Biochemist: The target is a Myb-like domain-containing protein from Harpellales.

Target sequence: MEEEQERKWGEDEKMKLIKGLELYGIGHFREISENLLPNWSGNDLRVKCMRLIGRQNLQLYKEWKGTADDITHEYERNKAIGMKLDTWKGGVLVYDDDGLVLSAIEESNKLDPPFKL

Starting nanobody: QVQLVESGGGSVQAGGSLRLSCAASGSTSILFAMGWFRQAPGKEREGVAALLLYNGSTYYADSVKGRFTVSLDNAKNTVYLQMNSLKPEDTALYYCAASRIYSRYVLDPNIYKYWGQGTQVTVSA

Folding the sequences together gives this model.
């Protein structure tokens, strides 16, 4: 007999993470954990966020706040680049050795920035 | 380099239909989007319909939804605009355009680098 149920990641948890990204932003995963998802560490949520956004790392999204629609648009951007350059692996955009992925990201961001200024 | 050649323009009475074609040649593998734009005399160029090449998603200006359909023939590198239920206000010079940049703003002419010469569509009352 199991004495403690294992935590599970489902749609409810995903919706809470999305709400946390809207309220607190990327880079504030400890606050999201503490306020919305206490069974999941900040690092757990960072990893889940990489899959929501479709990026192998979130460095270019530091302090980014986005709605569910904004997150969808970033995912589609990253998937579009990854599929065109054959660098969409395991549900995320992976950097290539020749810098083509980074160049495509930078070109796209120039005219369609993730930070609305 | 990408070259775009439009065809299919002409004159038609209101309620009629036309089909525009845009053949793309050259380095077409670099493209993320193709679309149709129009410019009436004295007005700004505006987005009409566009599609994303990687997944086939389509986008339409509100003024043409339900009447116009954009489609792609990958084998011919050709994008079509089927225009039904045409109105006099659809009269314009129609341009095919293509972009090497991914953007969610696919009806914004500013993301497009490659442009055709345009084909005239005239809809009489």
């Amino acid at each position: 007999m199991e004495e403690e149920q294992e935590r599970k990641w489902g749609e409810d948890e995903k919706m809470k993470l999305i709400k946390g990204l809207e309220l607190y932003g990327i880079g504030h995963f400890r606050e999201i954990s503490e306020n919305l998802l206490p069974n999941w560490s900040g690092n757990d949520l960072r990893v889940k966020c990489m899959r929501l956004i479709g990026r192998q790392n979130l460095q270019l999204y530091k302090e980014w706040k986005g709605t569910a629609d904004d997150i969808t648009h970033e995912y589609e951007r990253n998937k579009a680049i990854g599929m065109k350059l054959d660098t969409w692996k395991g549900g995320v955009l992976v950097y290539d050795d020749d810098g083509l992925v980074l160049s495509a990201i930078e070109e796209s961001n120039k005219l369609d920035p993730p930070f609305k200024l | 380099q990408v070259q775009l050649v439009e065809s299919g323009g002409g004159s038609v009475q209101a309620g009629g239909s036309l089909r525009l074609s845009c053949a793309a040649s050259g380095s077409t593998s670099i493209l993320f989007a193709m679309g149709w734009f129009r410019q009436a005399p004295g007005k700004e160029r505006e987005g009409v319909a566009a599609l994303l090449l990687y997944n086939g998603s389509t986008y339409y200006a509100d003024s043409v939804k339900g009447r116009f359909t954009v489609s792609l023939d990958n084998a011919k590198n050709t994008v079509y605009l089927q225009m039904n239920s045409l109105k006099p206000e659809d009269t314009a010079l129609y341009y095919c355009a293509a972009s090497r940049i991914y953007s969610r703003y696919v009806l914004d002419p500013n993301i497009y680098k490659y442009w055709g010469q345009g084909t005239q569509v005239t809809v009489s009352a």

Structural biologist: All the structures and binding outcomes we discuss are computed, not measured.

Biochemist: Numbering sequentially along each chain, what does the nanobody mutation R104H do?

Structural biologist: R104, in CDR3, forms salt bridges with target D70 and D112 and a hydrogen bond with target H73. With histidine, predicted binding is about the same, so the template stays. H104 packs against target H73 and hydrogen-bonds to its backbone and to D112, which may offset the lost salt bridges.

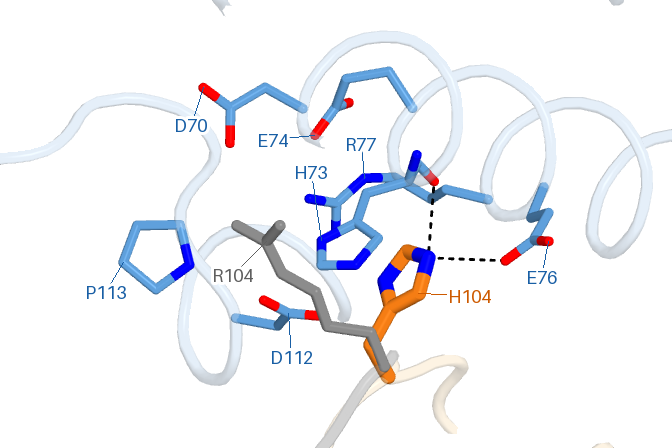
R104H near target D70, H73 and D112, with the old side chain gray, the new one orange and target residues blue. Dashes in these pictures mark polar contacts in a single prediction; the text goes by what most predictions agree on, which may be fewer bonds.

Biochemist: What about R104L?

Structural biologist: Leucine replaces that same arginine beside target D70, H73 and D112. Computed binding goes down sharply, and no reliable pose emerges. Leucine's side chain cannot hydrogen-bond, a loss that probably matters when nothing else in the loop changes.

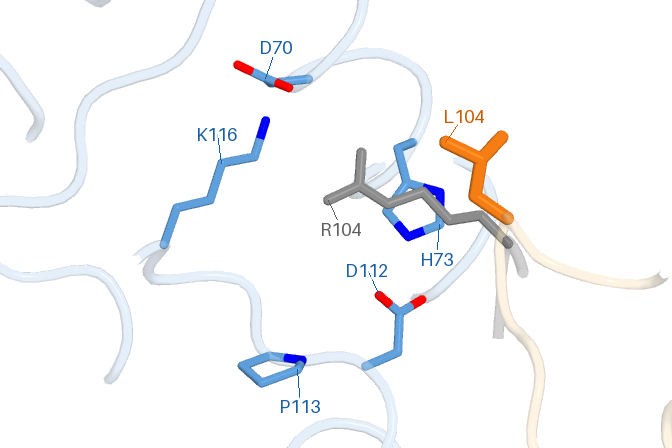
R104L with target D70, H73 and D112.

Biochemist: How does I101V fare?

Structural biologist: I101, also in CDR3, rests against target S108 and L111. Predicted binding is stronger with valine, and this design becomes the template. V101 keeps both contacts and adds target E107, so the shorter side chain may fit this helix more snugly.

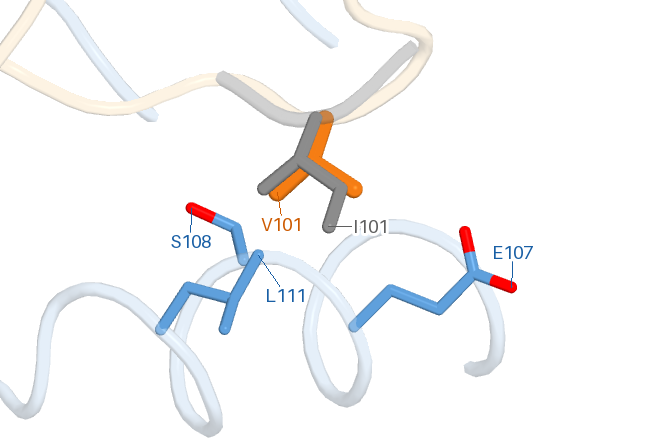
I101V with target E107, S108 and L111.

Biochemist: And I111G?

Structural biologist: The nanobody's I111, in CDR3, only grazes the target's L111. The modelled interaction gets stronger, and the mutation is kept. Glycine is just as peripheral, but binder R104 now packs against target D112, while binder S103 loses its hydrogen bond to that residue. Glycine's flexibility may let the loop settle differently.

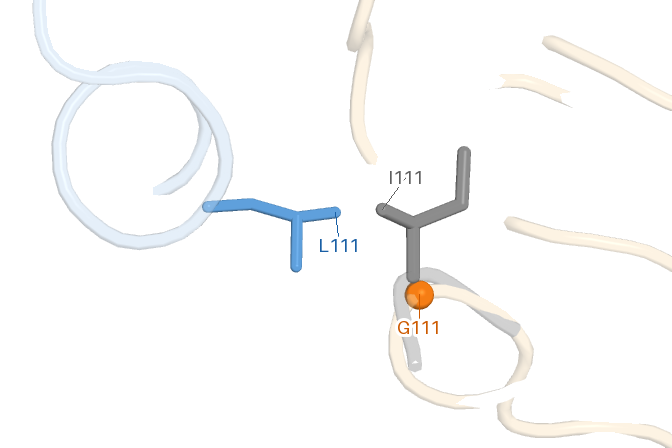
Binder mutation I111G beside target L111.

Biochemist: What happens with D108S?

Structural biologist: D108, in CDR3, has no consistent contact with the target. Computed binding is essentially unchanged, and the template keeps aspartate. Serine makes no lasting contact either, which probably explains the indifference.

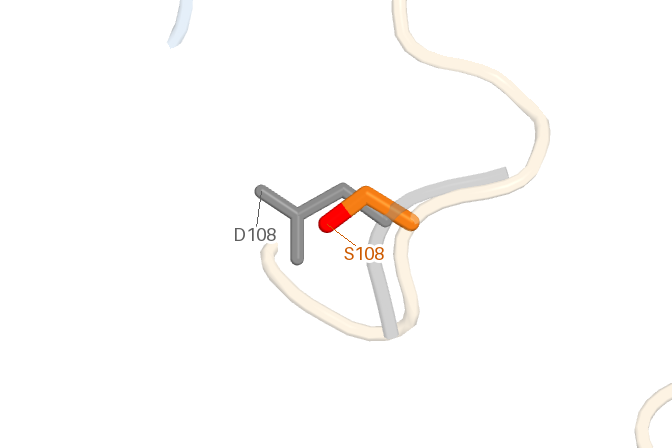
D108S, with no target residue close enough to draw.

Biochemist: What does S103K do?

Structural biologist: S103, in CDR3, lightly brushes target L111 and D112. Lysine is predicted to impair binding severely, leaving no dependable pose. Although its charge could complement target D112, there may be too little room for so long a side chain.

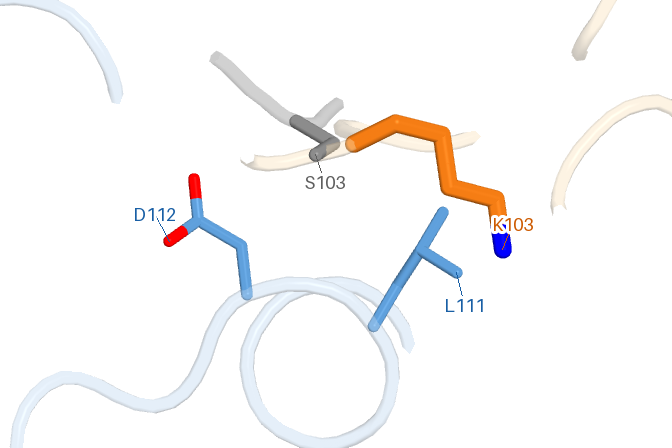
S103K laid onto the earlier design's pose, with target L111 and D112.

Biochemist: How about L52Q, N110E and K113S together?

Structural biologist: L52 in CDR2 and K113 in CDR3 have no regular target partner, while N110 in CDR3 just reaches target L111. Computed binding goes up, and all three mutations enter the template. E110 now packs against target L111, whereas Q52 and S113 still lack partners. That packing may help, but no mutation can be credited alone.

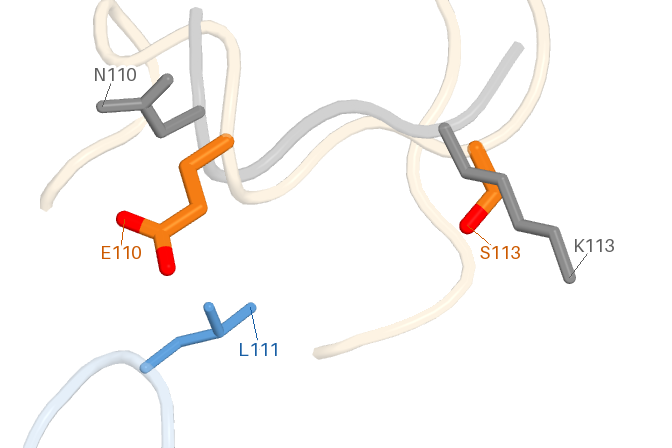
N110E and K113S with target L111.

Biochemist: What comes of Y54F, N55L and Y102F?

Structural biologist: In CDR2, Y54 hydrogen-bonds to target E76 and lies against E76 and A80, while N55 skims E76. In CDR3, Y102 covers target R77 and A80. Predicted binding is weaker, so the template stands. F54 only grazes target M83, although L55 meets target E76 and A80, and F102 adds target H73 and E76. Losing Y54's hydrogen bond and packing may outweigh these gains, but the effects cannot be separated.

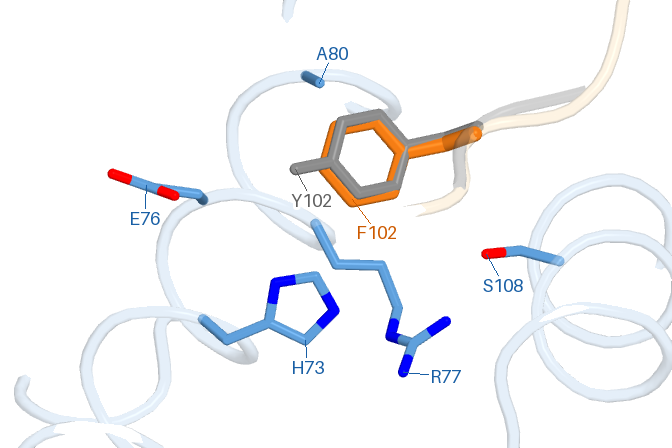
Y102F with target H73, E76, R77 and A80.

Biochemist: And L31Y with R100Y and S103E?

Structural biologist: L31, in CDR1, has a backbone hydrogen bond with target K84. In CDR3, R100 forms a salt bridge with target E107, and S103 leans on target L111. The modelled interaction gets far weaker, with no trustworthy pose. Removing a positive charge and adding a negative one near target E107 and D112 could be responsible, as could the added bulk.

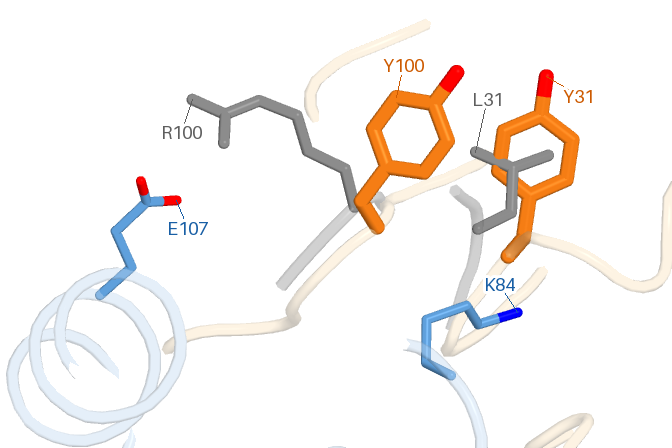
R100Y and L31Y laid onto the earlier design's pose, with target K84 and E107.

Biochemist: What about S103V, R104I and E110R?

Structural biologist: Binder S103 and E110 both rest on target L111, while R104 bonds with target H73 and D112. Predicted binding holds about level, and the template is retained. V103 stays against target L111, and I104 packs against target H73, R77 and D112, keeping the backbone hydrogen bond to D112. R110 hydrogen-bonds to the backbone of target L111 and forms a salt bridge with D112, perhaps replacing the one R104 supplied.

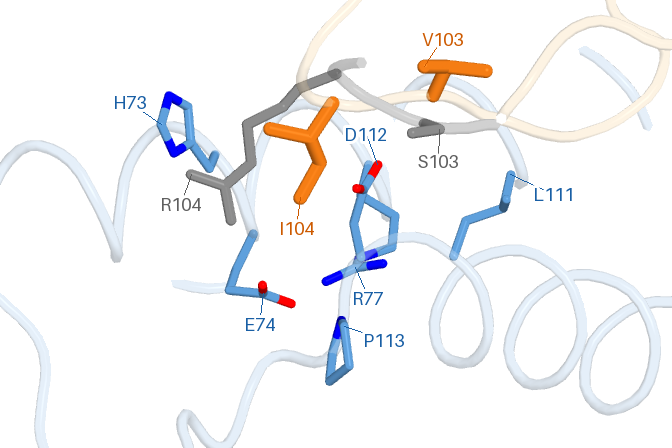
R104I and S103V with target H73, R77, L111 and D112.

Biochemist: How does the design with I30Y, S103W and R104T do?

Structural biologist: I30, in CDR1, has only glancing contact with target K84. S103 sits against target L111, and R104 holds target H73 and D112. Computed binding goes down steeply, and the nanobody cannot be placed with confidence. Tryptophan may crowd the loop while threonine gives up arginine's reach and charge, though neither effect is isolated.

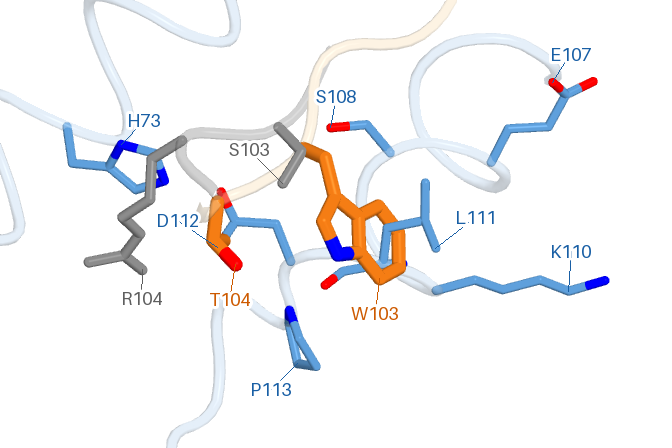
S103W and R104T laid onto the earlier design's pose, with target H73, L111 and D112.

Biochemist: What does F32N change?

Structural biologist: F32, in CDR1, nestles against target A80, I81 and K84. Predicted binding is much weaker. Asparagine scarcely reaches A80 and K84, probably being too small and polar for this largely nonpolar patch. Binder Y102 also loses its backbone hydrogen bond to target S108, and binder E110 its packing against target L111, suggesting that the ring steadies the wider interface.

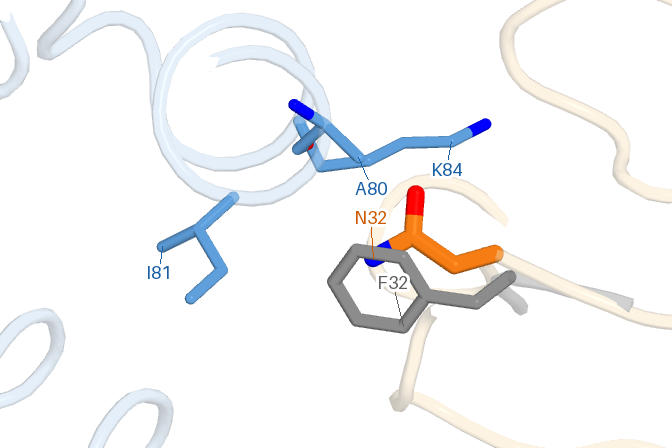
F32N with target A80, I81 and K84.

Biochemist: And R100Y, Y102F and E110D?

Structural biologist: R100 pairs with target E107, Y102 lies over target R77 and A80, and E110 meets target L111. The combination is predicted to impair binding. Y100 and D110 hardly touch their partners, while F102 again adds target H73 and E76. The lost salt bridge and reduced packing at position 110 are plausible causes, though their shares are unknown.

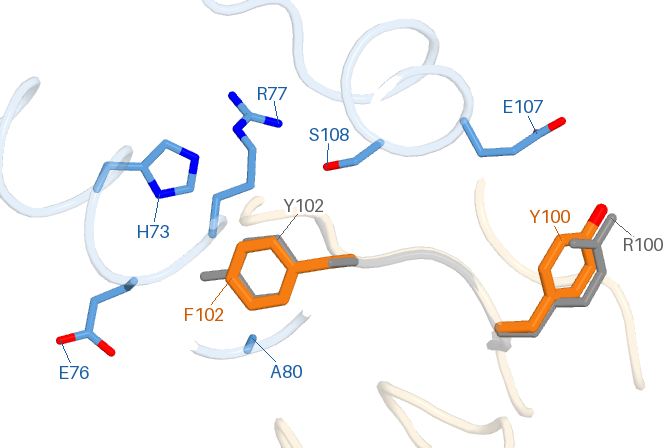
Y102F and R100Y with target R77, A80 and E107.

Biochemist: What happens with F32E, R104K and Y105G?

Structural biologist: F32 covers target A80, I81 and K84, R104 engages target H73 and D112, and its CDR3 neighbor Y105 rests on D112. The modelled interaction gets much weaker, and no convincing pose remains. Lysine preserves the positive charge, but removing two aromatic rings and putting a carboxylate on a nonpolar patch probably costs too much.

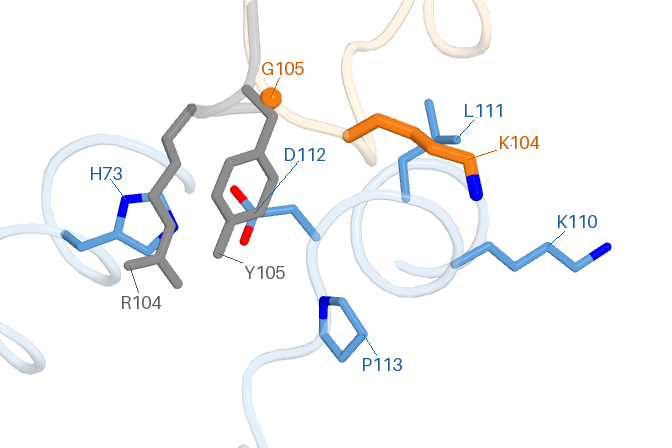
R104K and Y105G laid onto the earlier design's pose, with target H73 and D112.

Biochemist: What about Y102N?

Structural biologist: Y102 packs against target R77 and A80 and has a backbone hydrogen bond with target S108. With asparagine, predicted binding is far weaker, and there is no reliable pose to inspect. Phenylalanine keeps those contacts in the combined designs, so losing the ring is the likely problem.

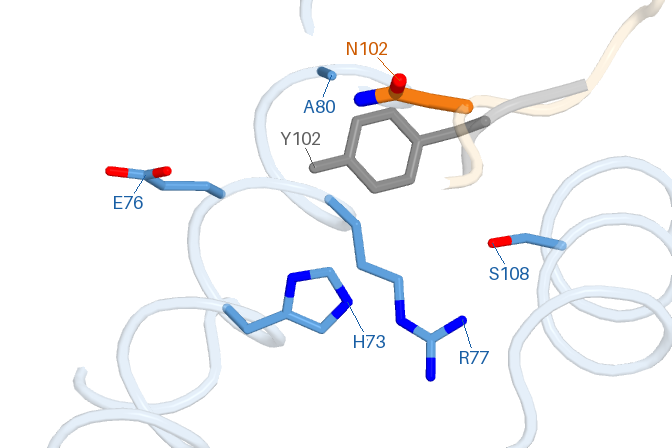
Y102N with target R77, A80 and S108.

Biochemist: Which design is best overall?

Structural biologist: It is the template carrying L52Q, I101V, N110E, I111G and K113S, whose predicted binding is far stronger than the starting nanobody's.

Final sequence: QVQLVESGGGSVQAGGSLRLSCAASGSTSILFAMGWFRQAPGKEREGVAALQLYNGSTYYADSVKGRFTVSLDNAKNTVYLQMNSLKPEDTALYYCAASRVYSRYVLDPEGYSYWGQGTQVTVSA

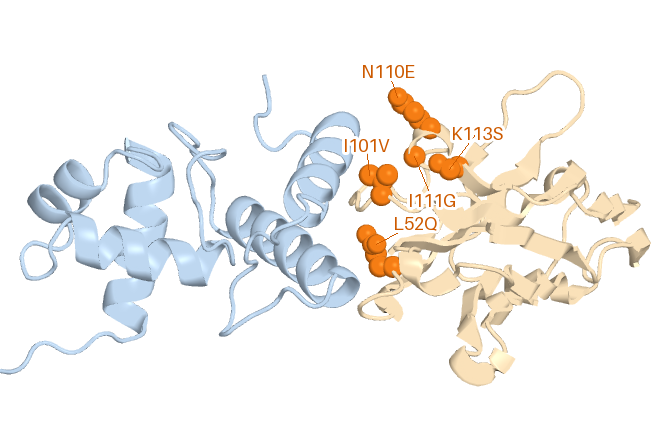
The final complex, with the target pale blue, the binder pale orange and side chains that differ from the start as orange spheres.

Biochemist: So what does this target want from a binder?

Structural biologist: The predictions favor aromatic rings along the target helix bearing E76 to K84. Binder F32 covers target A80, I81 and K84, Y102 lies over target R77 and A80, and Y54 hydrogen-bonds to target E76. Binder S29 and L31 add backbone hydrogen bonds to target K84.

They also favor positive or hydrogen-bonding groups facing the target's acidic residues: binder R100 for target E107, and arginine or histidine at binder position 104 for target D112 and H73. Around target L111, the preferred binder has compact V101 and S103, glutamate at 110 and glycine at 111.

The changes to avoid in the binder are small polar replacements for F32 or Y102, long or bulky side chains at 103, and probably the loss of R100's charge or Y54's hydroxyl. A nonpolar residue at 104 is also risky: leucine alone is predicted to impair binding greatly, while isoleucine is tolerated in a design that also carries V103 and R110.